# Tuning a nanobody against an acyl carrier protein

A glycine, the one residue with no side chain, sits in a helix at this binding site, with charged residues and a proline-containing loop nearby. The target is an acyl carrier protein from a bacterium of the candidate phyla, and the binder is a nanobody. All complexes here were modeled, so the structures and binding outcomes are predictions, not measurements.

Target sequence: MASIEERVRDLVIEQLGVKPEDVTPEASFIDDLGADSLDTVELVMAFEEAFDLEIPDEDAEKMVTVGDAVKYLESRQTS

Starting nanobody: EVQLVESGGGLVQAGGSLRLSCVASGIAIDFDWAAWYRQPPGNERDWVATIILSVLWYADSVKGRFTVSRDNAKNTLYLQMNSLEPEDTATYYCWDKDYDIWGQGTLVTVSS

Modelled complex:
Amino acid sequence: MASIEERVRDLVIEQLGVKPEDVTPEASFIDDLGADSLDTVELVMAFEEAFDLEIPDEDAEKMVTVGDAVKYLESRQTS
Amino acid sequence: EVQLVESGGGLVQAGGSLRLSCVASGIAIDFDWAAWYRQPPGNERDWVATIILSVLWYADSVKGRFTVSRDNAKNTLYLQMNSLEPEDTATYYCWDKDYDIWGQGTLVTVSS
């Protein structure tokens, strides 16, 4: 099984079309990776599908960086 | 007051190993989201490795050679550096996201 970090990074590369080396924990989806508002919605939906969970809007709003997403998904996956 | 203090740096031959320590003082912190960065001489600070909960992340340039870990009983974050290369020469800094604090840095020099 791929690690959560690998799964998140692969989804971000696929959805945003960015280079693997640009996807770091501190990389901002909007500011550093070039996501627009549609990209962020689609990315959250991809996370929900890949990790088989629901991400409430208030939690999605707090996912500014790739690391934010990883922390959120890690906390939910170990339940 | 919370401070981070790095140690373990020094001069090492290429192919060698070092273990860096980052000790939090003042209060115990969990290092739930913590990272190592490095600043090569005359260059900008680069990301090296991050630990978030149980997830470990590494820059491609150090993957397979460096390992980040924590020991909460000792209030310490570690960076194990193996197979060191001259390009690993830098001042290494630890950082904790929750407190948004940096250490003062520890110099690692790798000679050929």

Numbering is sequential along each chain and follows no antibody scheme. Initially, the nanobody's W33 lay against that glycine, target G67, and hydrogen-bonded to target E26. CDR2 residues I52, L53, V55 and W57 lined the helix running from target V66 to S75, while W47, T50 and W57 met the loop around target P25. Each candidate was compared with the best design so far, called the parent.

## S to A at position 54, V to L at position 55

This pair of CDR2 mutations ranked worse than the starting design. Alanine could not keep serine's hydrogen bond to target E74. V55 had touched target E5, V70 and E74, whereas the longer leucine kept only V70. New hydrogen bonds from Y37 and T50 to target E26 apparently did not compensate.

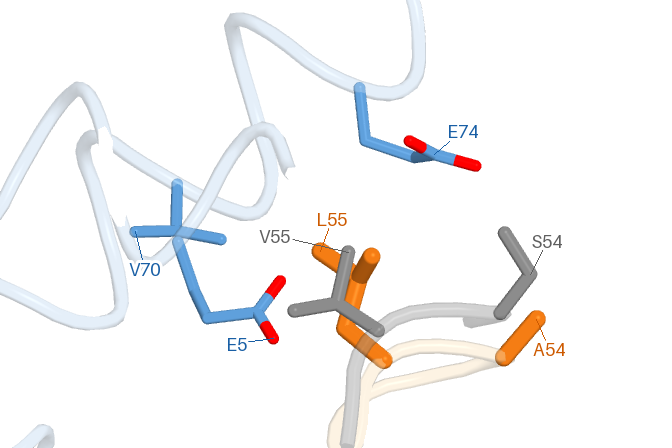
V to L at 55 and S to A at 54 near target E5, V70 and E74, with old side chains gray, new ones orange and target residues blue. Here and below, any dashes link polar atoms that lie close in one sampled model; the text goes by what most predictions agree on, which may be fewer bonds.

## T to K at position 50

With lysine at this CDR2 position, computed binding went down sharply. Threonine had rested against target P25, and the candidate could not be placed reliably. A long, charged side chain probably does not fit against the proline ring.

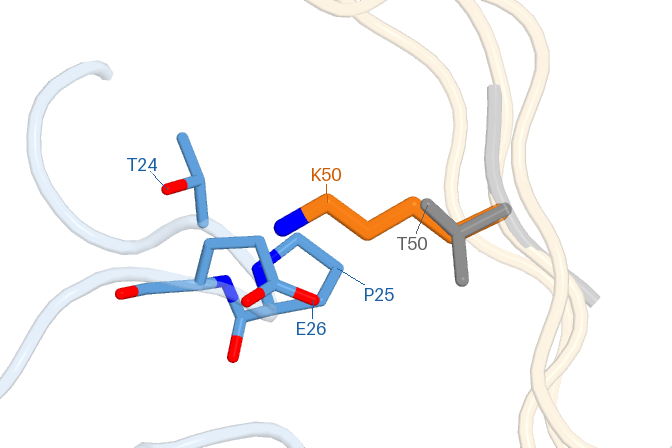
T to K at 50, overlaid on the parent's pose, near target T24, P25 and E26.

## L to F at position 56

Phenylalanine here left predicted affinity essentially unchanged, and the parent was kept. Both side chains only grazed target E5, suggesting a peripheral part of CDR2. The hydrogen bond from S54 to target E74 disappeared without evident cost.

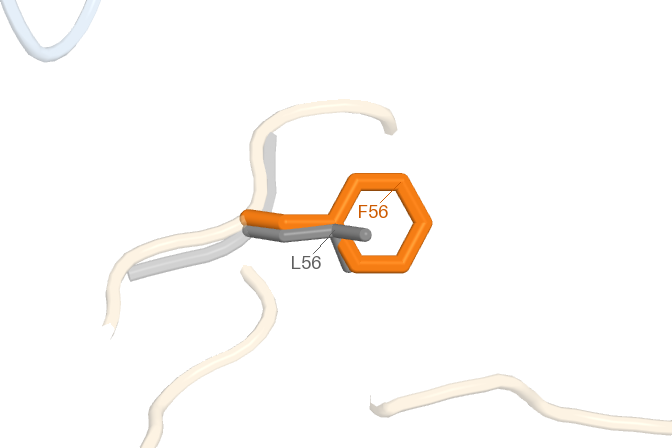
L to F at 56, with no target residue close enough to draw.

## S to E at position 54, V to R at position 55

The candidate with these charges was expected to be a much weaker binder. No trustworthy arrangement of the complex emerged. Glutamate may have been repelled by target E74, serine's former partner, or arginine may have been too large for valine's place beside target V70.

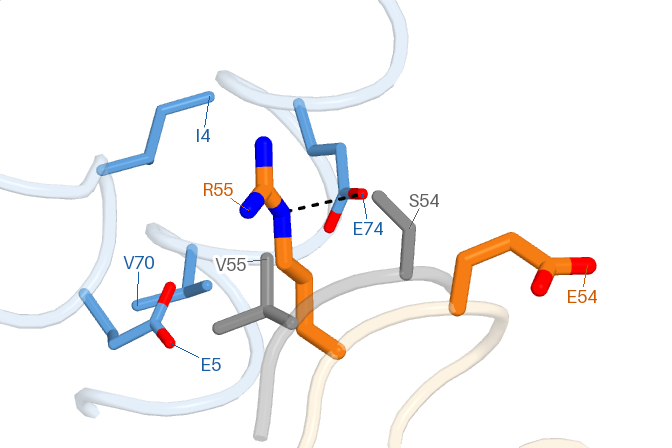
V to R at 55 and S to E at 54 near target I4, E5, V70 and E74.

## V to E at position 55

Glutamate at 55 was predicted to destabilize the complex. It kept valine's contacts with target V70 and E74, reached I4 and hydrogen-bonded to the backbone of E5. However, its negative charge now sat near that of target E74, which plausibly outweighed the gains.

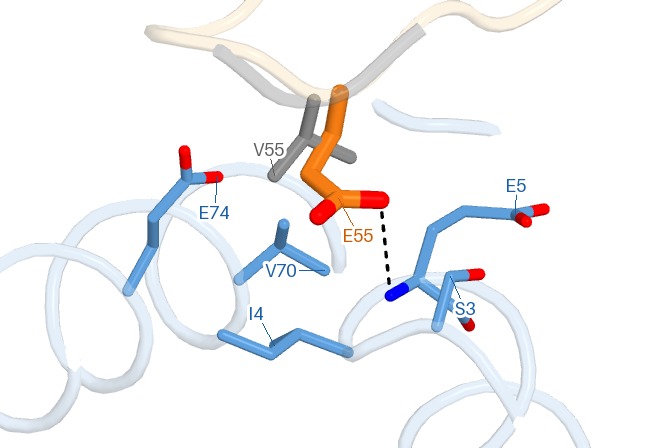
V to E at 55 near target I4, E5, V70 and E74.

## A to E at position 28, W to Y at position 33

Predicted affinity increased with these CDR1 mutations, and the candidate became the parent. Position 28 had no lasting target contact before or after. Y33 kept tryptophan's hydrogen bond to target E26 and its contact with G67, but lay against E26 and K71 instead of D68.

The nanobody's I52 also reached target V70, and K97 in CDR3 formed salt bridges with target E26 and D68. The smaller ring may have made room for that lysine, although neither mutation was tested alone.

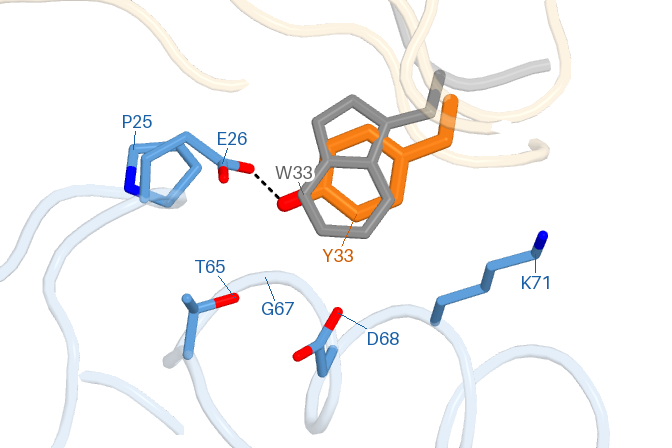
W to Y at 33 near target E26, G67, D68 and K71.

## K to Q at position 97

Glutamine at 97 ranked far worse than the new parent. Lysine had bridged target E26 and D68, and without it the model found no convincing binding mode. Glutamine can hydrogen-bond but is neutral, so this acidic patch appears to need the positive charge.

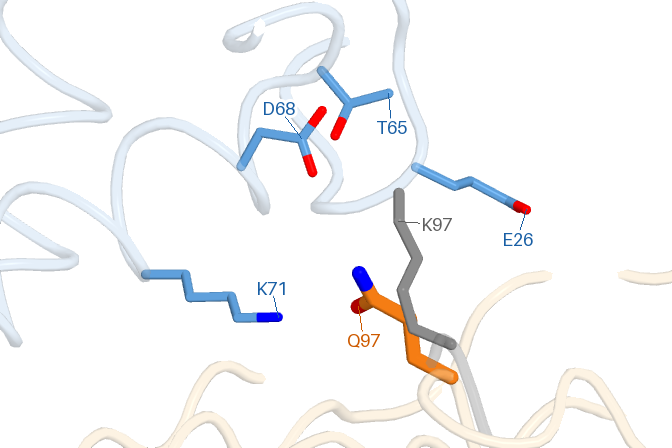
K to Q at 97 near target E26, D68 and K71.

## L to D at position 53

Computed binding dropped steeply with aspartate at 53. Leucine had spread across target K71, E74 and S75, while aspartate offered only a salt bridge to K71. Both Y33 and K97 also lost their bonds to target E26, though Y37 gained one and D60 paired with target R9. An exposed ion pair seems a poor substitute for leucine's nonpolar cover.

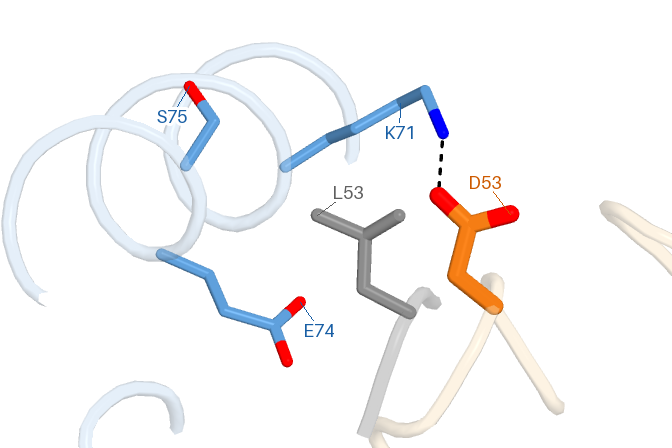
L to D at 53 near target K71, E74 and S75.

## S to R at position 54

Arginine at 54 was predicted to stabilize the complex and was carried forward. Serine had hydrogen-bonded to target E74, whereas arginine lay along that glutamate and formed a salt bridge with it. Its reach and complementary charge probably explain the gain, which came even though Y33 and D98 lost contact with target K71.

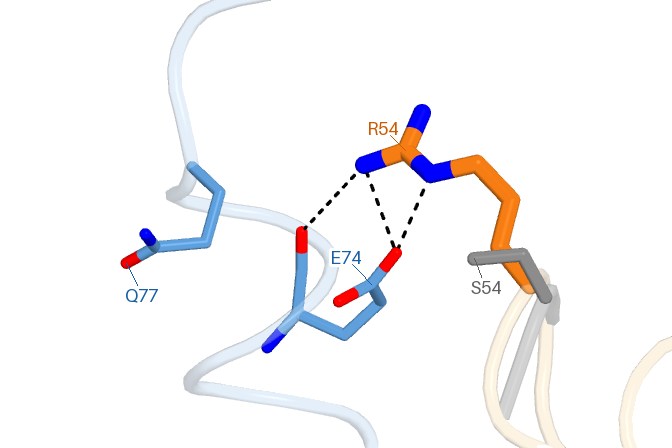
S to R at 54 near target E74 and Q77.

## L to T at position 53, K to H at position 97

This combination was expected to bind far more weakly. Threonine replaced leucine's broad contact with a hydrogen bond to target E74. Histidine, shorter than lysine and mostly neutral, gave up the salt bridges and merely brushed target D68. Y33 also let go of target E26, while D32 paired with target K71. Either mutation could account for the decline.

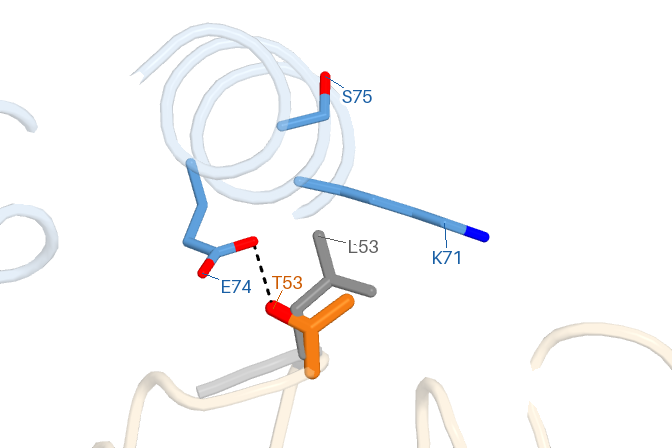
L to T at 53 near target K71, E74 and S75.

## R to Y at position 54

Predicted affinity decreased when tyrosine replaced the arginine. The ring hardly met target E74 and could not form a salt bridge, suggesting that bulk alone was not arginine's advantage. Elsewhere, D98 regained its pairing with target K71, and K63 lost one with target E6.

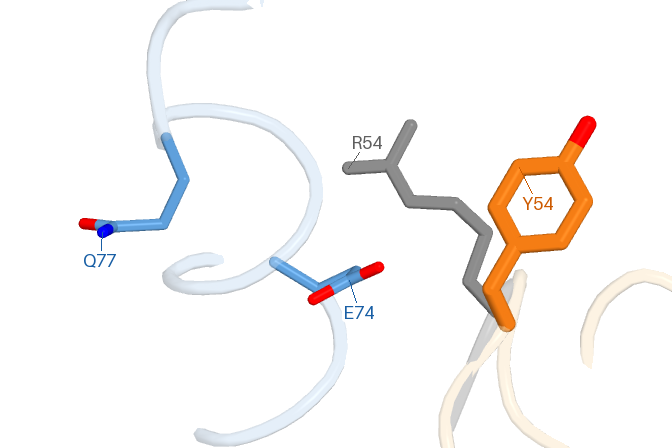
R to Y at 54 near target E74 and Q77.

## E to T at position 28, R to S at position 54

Together, these mutations sent computed binding down. Position 28 still had no steady partner, and serine traded the salt bridge to target E74 for a hydrogen bond. That agrees with the earlier comparison of serine and arginine, though an effect of T28 cannot be excluded.

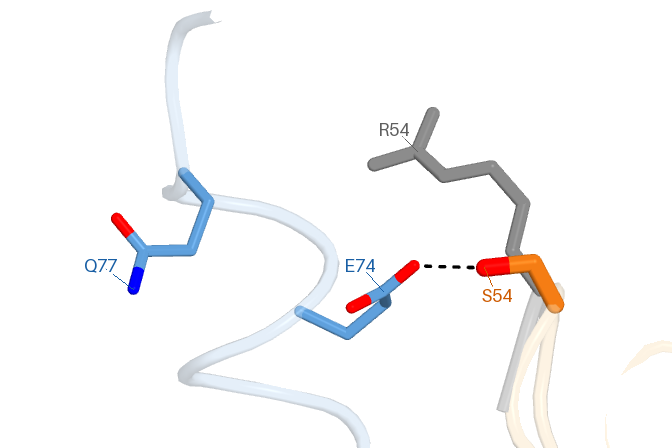
R to S at 54 near target E74 and Q77.

## I to F at position 52

Phenylalanine at 52 was predicted to destabilize the complex severely. Isoleucine had nestled against target G67, V70 and K71, but the candidate had no dependable docked position. The glycine lets a side chain approach the helix closely, and a rigid ring probably overfilled that shallow space.

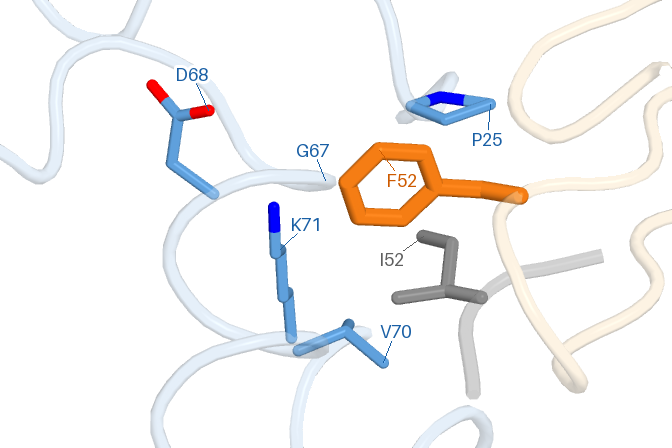
I to F at 52 near target G67, V70 and K71.

## A to V at position 34, D to N at position 100

This candidate was expected to be a stronger binder and became the parent. Neither position 34 in CDR1 nor position 100 in CDR3 touched the target consistently, before or after. D98 recovered its salt bridge to target K71, but that also happened in candidates that ranked worse, so the contacts do not explain the gain.

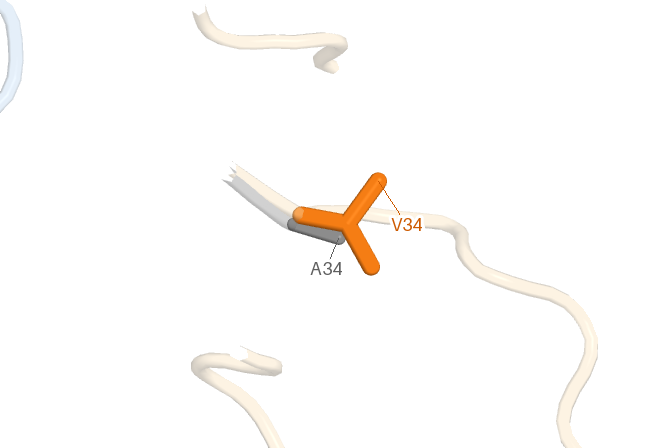
A to V at 34, with no target residue close enough to draw.

## T to S at position 50

Serine at 50 ranked worse. Lacking threonine's methyl group, it made only glancing contact with target P25. Since lysine had also fared poorly here, this spot seems to call for a close fit in size.

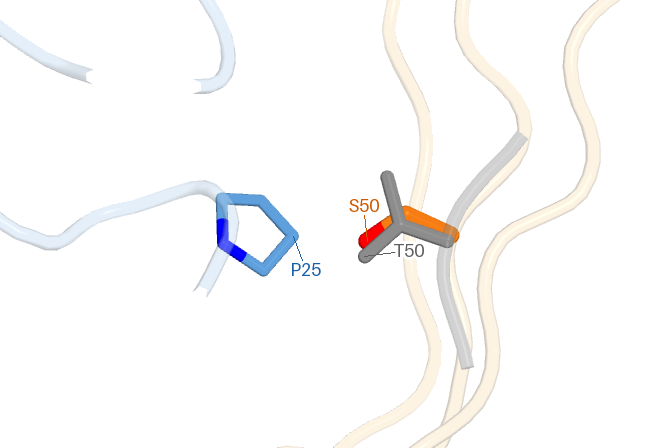
T to S at 50 near target P25.

## T to S at position 50, L to V at position 53

Predicted affinity fell substantially with this pair. Serine again scarcely reached target P25, and valine kept target K71 and E74 but fell short of S75. Y33 gained a hydrogen bond to the backbone of target P25, and W57 touched target R9. The serine mutation alone had cost less against the same parent, so shortening L53 probably added to the loss.

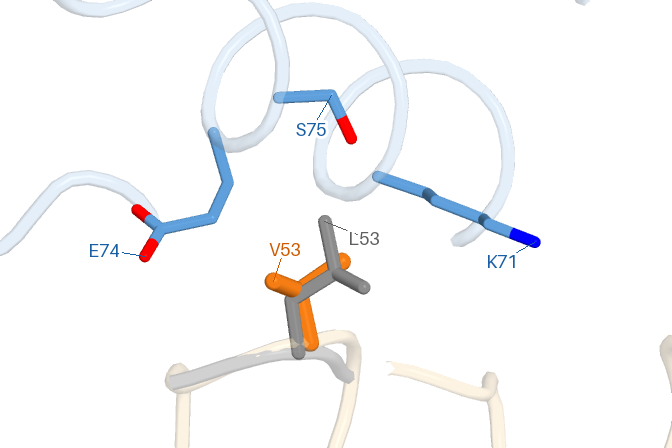
L to V at 53 near target K71, E74 and S75.

## Y to H at position 33, I to D at position 52

Computed binding was far lower with histidine and aspartate, and no credible pose was found. Histidine may have been too short to preserve tyrosine's hydrogen bond to target E26, while aspartate would put a charge where isoleucine had covered target G67 and V70. Their effects cannot be separated.

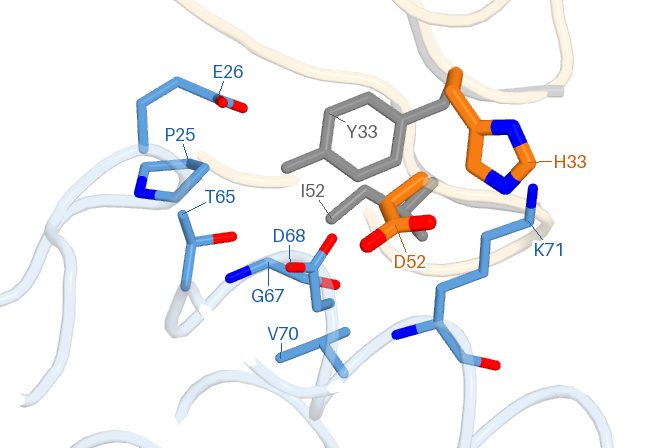
Y to H at 33 and I to D at 52, overlaid on the parent's pose, near target E26, G67, V70 and K71.

## What this target wants from a binder

The best design carried A to E at position 28, W to Y at position 33, A to V at position 34, S to R at position 54 and D to N at position 100. It ranked far better than the start, with a confidently modeled interface.

Final nanobody: EVQLVESGGGLVQAGGSLRLSCVASGIEIDFDYVAWYRQPPGNERDWVATIILRVLWYADSVKGRFTVSRDNAKNTLYLQMNSLEPEDTATYYCWDKDYNIWGQGTLVTVSS

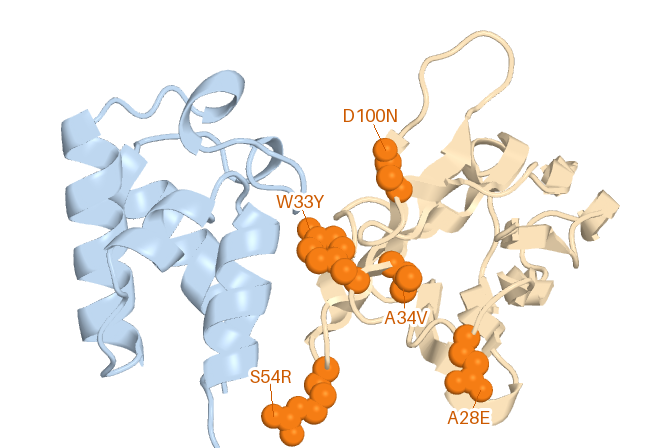
The final complex, with the target pale blue, the binder pale orange and side chains that differ from the start as orange spheres.

The predictions favor a closely fitted, mostly nonpolar core: isoleucine at 52 over target G67 and V70, leucine at 53 reaching from target K71 to S75, valine at 55 beside target V70, and threonine at 50 against target P25. W47, W57 and W95 also contacted the target but were never varied.

Around that core, they favor long, positive side chains facing the acids, with K97 at target E26 and D68 and R54 at target E74. Tyrosine at 33 suited the space by target E26 and G67, though its benefit was not isolated.

The modeled results argue against charge at 50, 53 or 55, a bulky ring at 52, shorter residues at 50 or 53, and removing the positive charge at 54 or 97. New polar contacts did not rescue candidates that gave up close nonpolar packing.